# Substitutions in a nanobody against an Enterococcus DNA-packaging protein

The target was a DNA-packaging protein from Enterococcus.

Target sequence: MLNRLEMIKQSLRIPYTDDDGLLVALDAASMEYVGNAVNSEAIGYQEDDLFVNATLLLTQYWYLNRGEAIADHIPVYVTSMIQQLRGKYA

Starting nanobody, numbered sequentially along the chain: ELQLVESGGGLVQAGGSLTVSCAASGDISRIVIMGWSRQAPGKERELVAEIYRGGSTDYADTVKGRFTISRDNAKNTLYLQMNSLKPEDTAMYYCAAYSISSRGGLVDHWGQGTQVTVSG

Nothing was measured: all structures and effects on binding were computed predictions.

## Step 1: I33V/D58L/S101D

The binder was altered by I33V/D58L/S101D, and its predicted grip loosened greatly. Originally, I33 in CDR1 lay against target L22, D58 in CDR2 grazed target D18, and S101 in CDR3 hydrogen-bonded to target D72. The variant could not be placed reliably. An aspartate at 101 may have repelled D72, although the substitutions were not separated. The starting design remained the baseline.

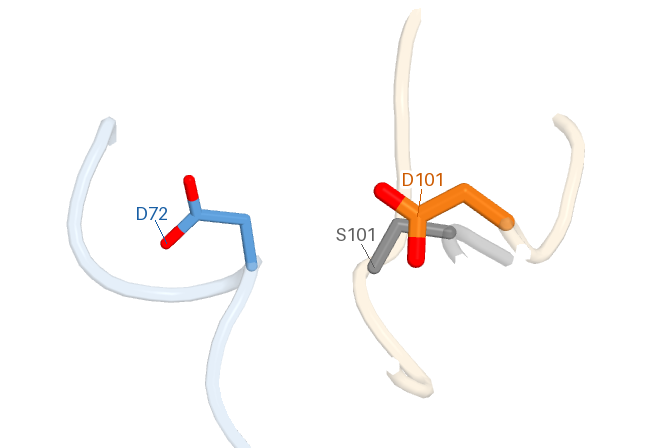
S101D beside target D72, with the old side chain gray, the new one orange and the target blue. Each close-up shows one of several predicted models, with close polar atoms joined by dashes; the discussion ignores those that don't recur across predictions.

## Step 2: G104V/G105M

In silico, G104V/G105M lowered affinity sharply and was dropped. The backbone of binder G104 had hydrogen-bonded to target W62, while G105 skimmed W62 and the target loop from A71 to I74. No dependable pose emerged. Glycine allows close approaches and backbone angles that valine resists, so crowding at 104 was one plausible cause.

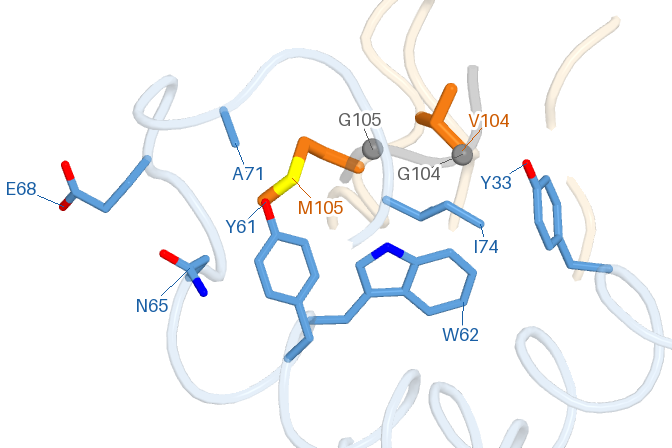
G104V/G105M among target residues including Y33, Y61, W62 and I74.

## Step 3: Y98Q/G105Q

With Y98Q/G105Q, predicted binding went up, and this became the baseline. Where Y98 had only brushed target R66, Q98 rested against it and formed a hydrogen bond. Q105 packed against target Y61 and I70 and hydrogen-bonded to Y61 and the backbone of target A71 and H73.

Binder E50 also gained a salt bridge to R66, while binder R103 lost its packing on H73 and its backbone bond to target I74. The gains apparently outweighed these losses.

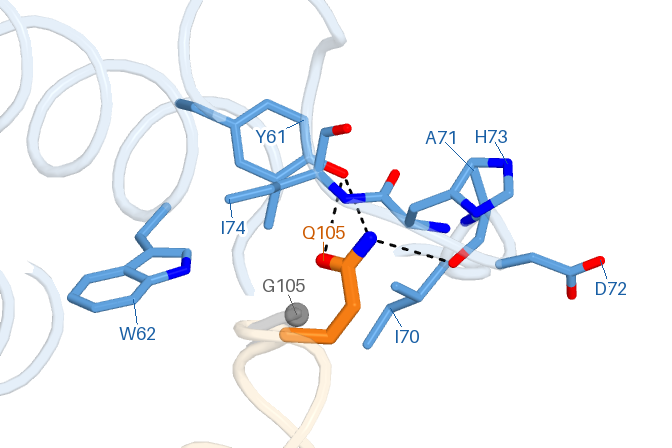
G105Q with target Y61, W62 and I70 through I74.

## Step 4: E50Y/Q105L

Introducing E50Y/Q105L greatly weakened the modelled grip, so the baseline stood. Tyrosine removed the charge that paired binder E50 with target R66, and leucine could not reproduce the side-chain hydrogen bonds of Q105. With no trustworthy structure, this step alone could not show which loss mattered.

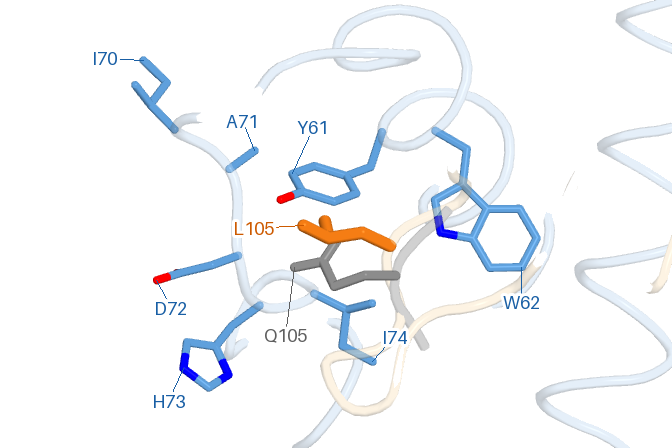
Q105L near target Y61, I70, A71 and H73.

## Step 5: S56G/Q98E/Q105L

By calculation, S56G/Q98E/Q105L raised affinity, and all three were carried forward. E98 turned the hydrogen bond with target R66 into a salt bridge, giving that arginine a second acidic partner. L105 exchanged polar bonds for packing against target A71, H73 and I74, while G56 gave up a marginal contact with target G21. Binder S102 gained a backbone hydrogen bond to target Y33, and binder L106 left target L26.

No single substitution could be credited, but the acceptance of leucine here pointed to E50Y as the likelier problem in step 4.

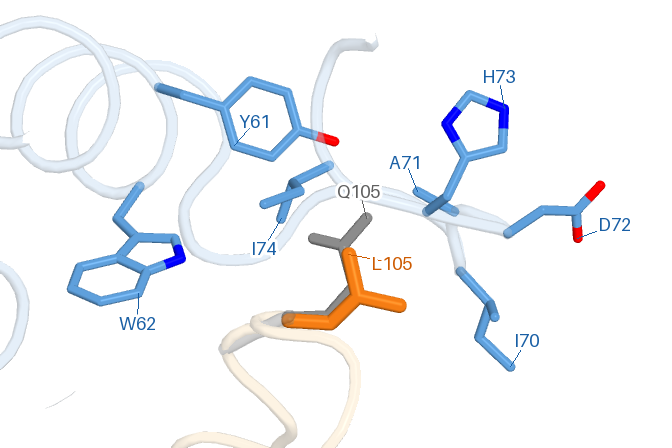
Q105L near target Y61, A71, H73 and I74.

## Step 6: V32Y/E98Y

Computed binding fell steeply with V32Y/E98Y, and neither was kept. Binder V32 had sat against the target's helical alanines A25 and A29. Y32 instead met A29 and target E32, hydrogen-bonding to the latter, and binder L106 regained target L26. Y98, however, scarcely reached target R66. The lost salt bridge may have outweighed the new contacts, or the ring at 32 may have fitted less well than valine.

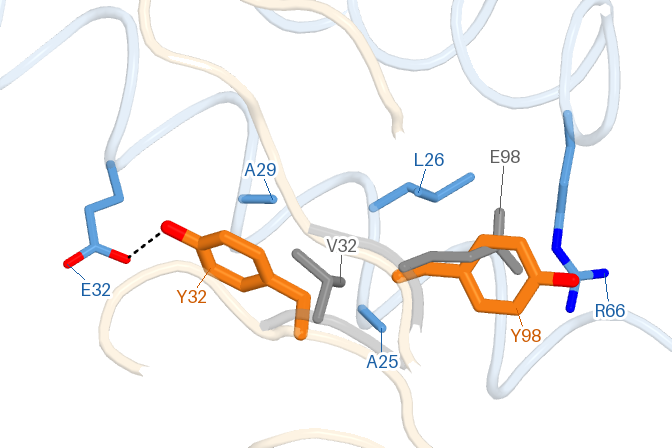
V32Y/E98Y with target A25, L26, A29, E32 and R66.

## Step 7: I33V/R103Y

The binder received I33V/R103Y, which loosened its predicted hold and was discarded. One carbon shorter than isoleucine, V33 only grazed target L22 and R66. Y103 lost the hydrogen bond from R103 to the backbone of target D72. Although binder L106 recovered target L26, V32 lost its packing on both target alanines and S102 its bond to target Y33, suggesting a wider loosening along the helix.

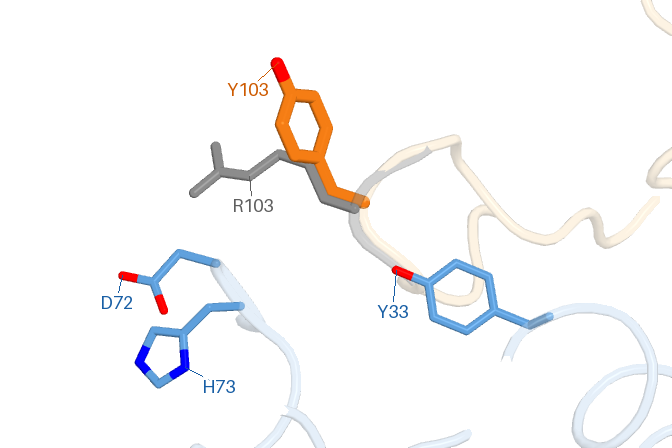
R103Y beside target Y33, D72 and H73.

## Step 8: Y52N

In the model, Y52N lowered affinity severely, leaving the baseline unchanged. The tyrosine had covered target G21 and L22, and with asparagine no convincing complex formed. Because glycine leaves a helix surface exposed, a broad ring probably suited this patch far better than a small polar amide.

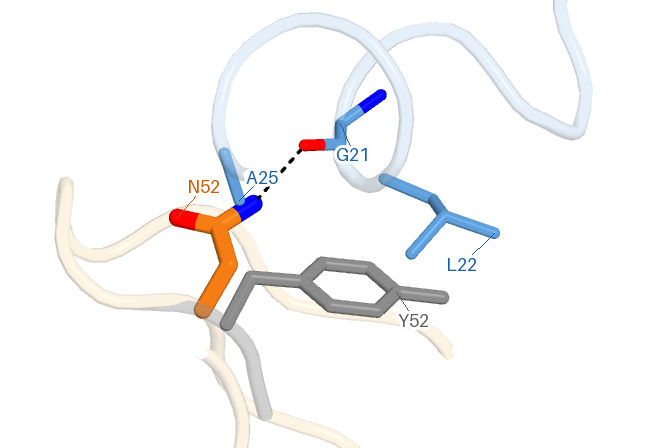
Y52N opposite target G21, L22 and A25.

## Step 9: I33V/E98L/L105G

Expected binding went down with I33V/E98L/L105G, and the set was rejected. V33 retained little contact with target L22, L98 lost the salt bridge to target R66, and G105 merely skimmed the loop that leucine had packed against. Binder R103 recovered packing on target D72 and its backbone bond to target I74. The V32 and S102 contacts vanished as in step 7, hinting that the shared I33V disturbed them.

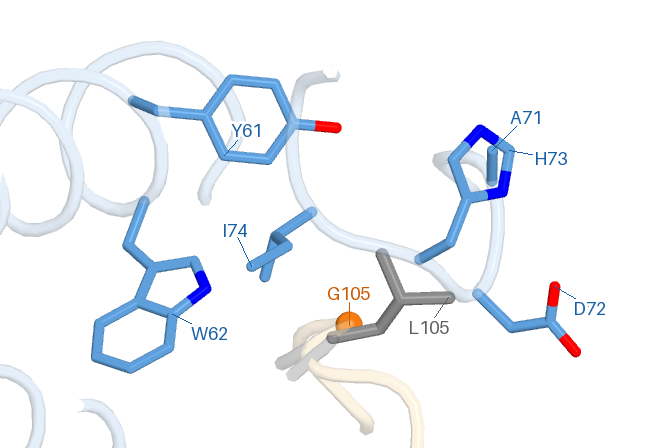
L105G with target Y61, W62 and A71 through I74.

## Step 10: R103N

Changing the binder by R103N kept its modelled grip about as it was, and the baseline retained arginine. N103 lost the hydrogen bond to the backbone of target D72 and only brushed target Y33, D72 and I74. That bond therefore seemed to contribute little.

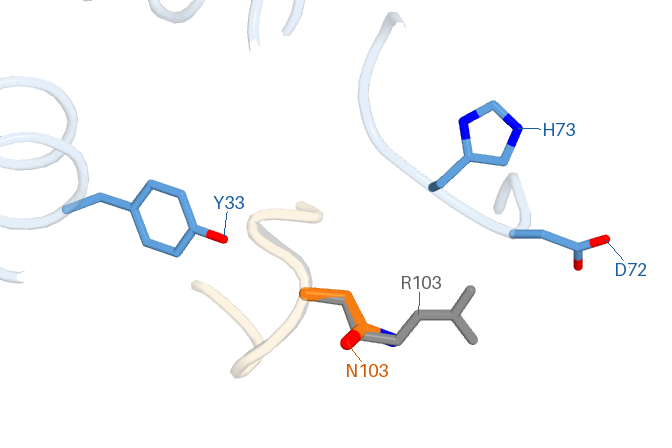
R103N beside target Y33, D72 and H73.

## Step 11: Y52W/S101L/D108Y

In silico, Y52W/S101L/D108Y cut affinity heavily and was set aside. Binder S101 and D108 had made only glancing contacts with target Y33 and G67, respectively, whereas Y52 had lain on target G21 and L22. All three replacements added bulk, which may have prevented close seating, but the pose was too uncertain to tell.

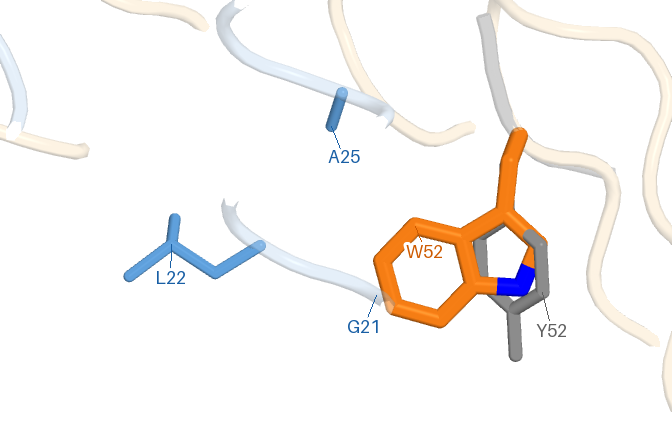
Y52W with target G21, L22 and A25, the old binder laid onto the new pose.

## Step 12: E50D/R103Y

With E50D/R103Y, predicted binding declined, and the baseline held. The shorter D50 still formed a salt bridge with target R66, while Y103 lost the bond to target D72. Since that loss had been tolerated in step 10, the contacts did not explain the decline. Tyrosine's bulk or a poorer bridge geometry might have.

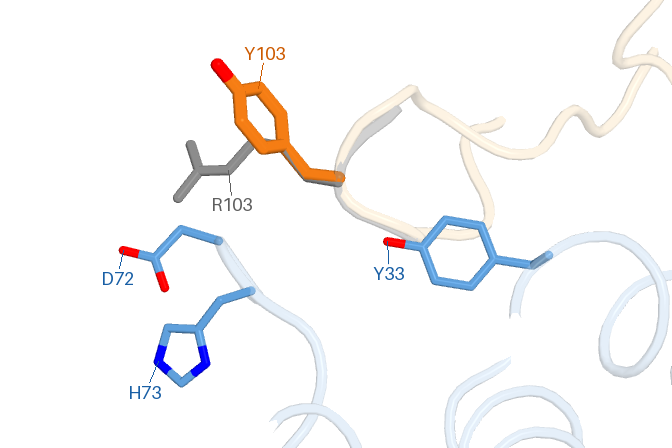
R103Y near target Y33, D72 and H73.

## Step 13: Y52V/S101M/R103N

The binder was altered by Y52V/S101M/R103N; its computed grip slackened, and the variant was dropped. V52 packed against target L22 and A25 but no longer G21. M101 and N103 made only faint contacts. Binder I33 gained packing on target R66, and binder I100 on target A29 and Y33. As R103N alone had been about neutral, the missing ring at 52 was a reasonable suspect, though S101M could not be excluded.

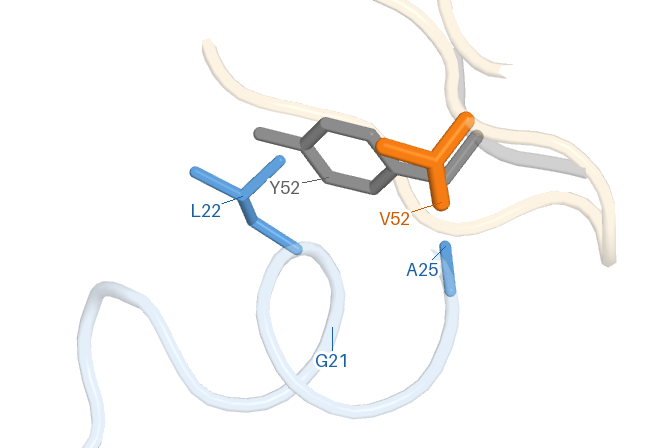
Y52V opposite target G21, L22 and A25.

## Step 14: I33V/L105G

By calculation, I33V/L105G reduced affinity drastically and was not adopted. It trimmed two hydrophobic side chains, one facing target L22 and the other target A71, H73 and I74, and no reliable pose remained. Lost packing was a likely cause, but the contacts did not explain why the same pair fared less badly alongside E98L in step 9.

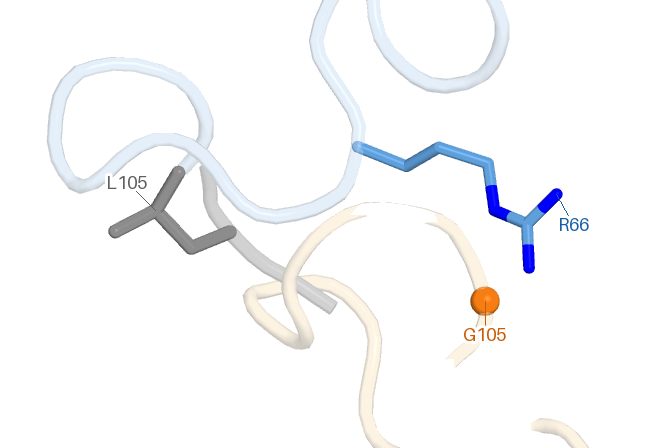
L105G with target R66, the old binder superimposed on the new pose.

## Step 15: Y52I/E98Q

Modelled binding dropped far below the baseline with Y52I/E98Q, and both were discarded. Isoleucine removed the ring facing target G21 and L22, and glutamine removed a charge paired with target R66. The complex could not be placed with confidence. Since Q98 had supported a defined pose in step 3, suspicion fell more on Y52I or the combination.

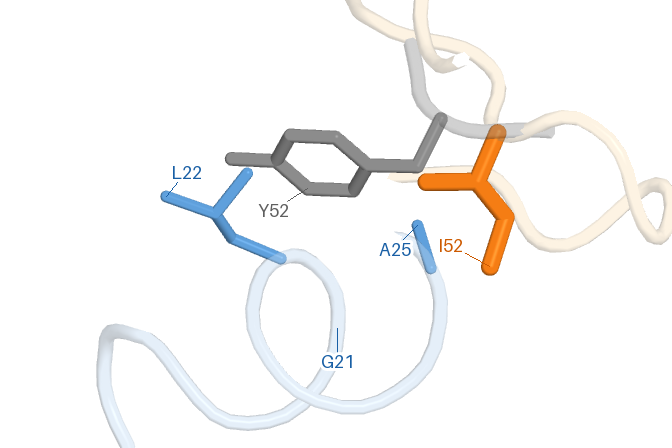
Y52I opposite target G21, L22 and A25.

## Step 16: D58K

Introducing D58K tightened the predicted grip and gave a new baseline. Binder D58 had grazed target D18, placing like charges near each other. K58 instead formed a salt bridge with target D19. This isolated charge reversal probably replaced mild repulsion with attraction to the acidic loop.

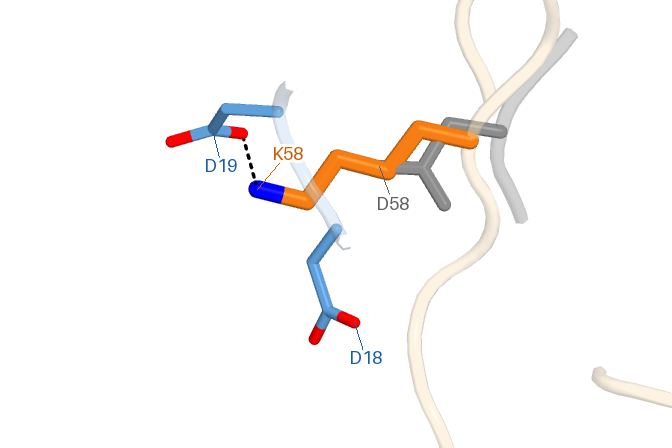
D58K beside target D18 and D19.

## The design carrying S56G/D58K/Y98E/G105L

The best design came from step 16. It was predicted to bind far better than the starting nanobody, with a confidently modelled interface.

Final sequence: ELQLVESGGGLVQAGGSLTVSCAASGDISRIVIMGWSRQAPGKERELVAEIYRGGGTKYADTVKGRFTISRDNAKNTLYLQMNSLKPEDTAMYYCAAESISSRGLLVDHWGQGTQVTVSG

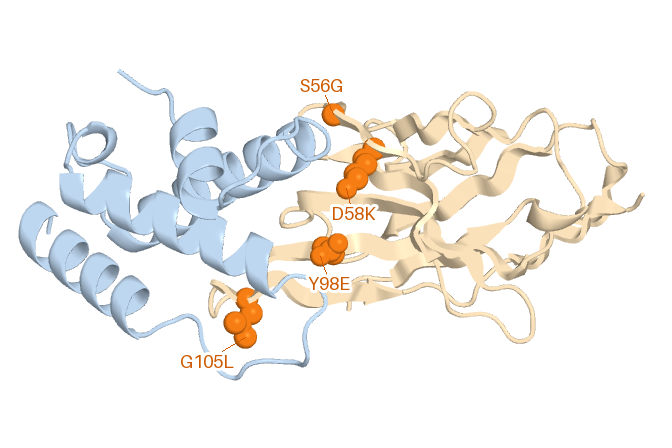
The whole final complex, with the target pale blue, the binder pale orange and side chains differing from the start as orange spheres.

## What the target wanted from a binder

The predictions favored complementary charges: acids at binder 50 and 98 around target R66, lysine at 58 toward target D19, and the unvaried R53 opposite target E32.

They also favored close packing, with binder V32 on target A25 and A29, I33 on target L22, Y52 over target G21 and L22, and L105 against the target's A71 to I74 loop. Binder I100 and L106, never substituted, lay against target W62. The backbone of binder G104 bonded to target Y33 and W62, and that of S102 to Y33. Position 103 tolerated asparagine in place of arginine.

The clearest thing to avoid was replacing Y52, although only asparagine was tested alone. Designs that shortened I33, removed the charge at 50 or 98, put valine at 104 or tyrosine at 103, or returned 105 to glycine were also predicted to bind less well, but those changes always came with others.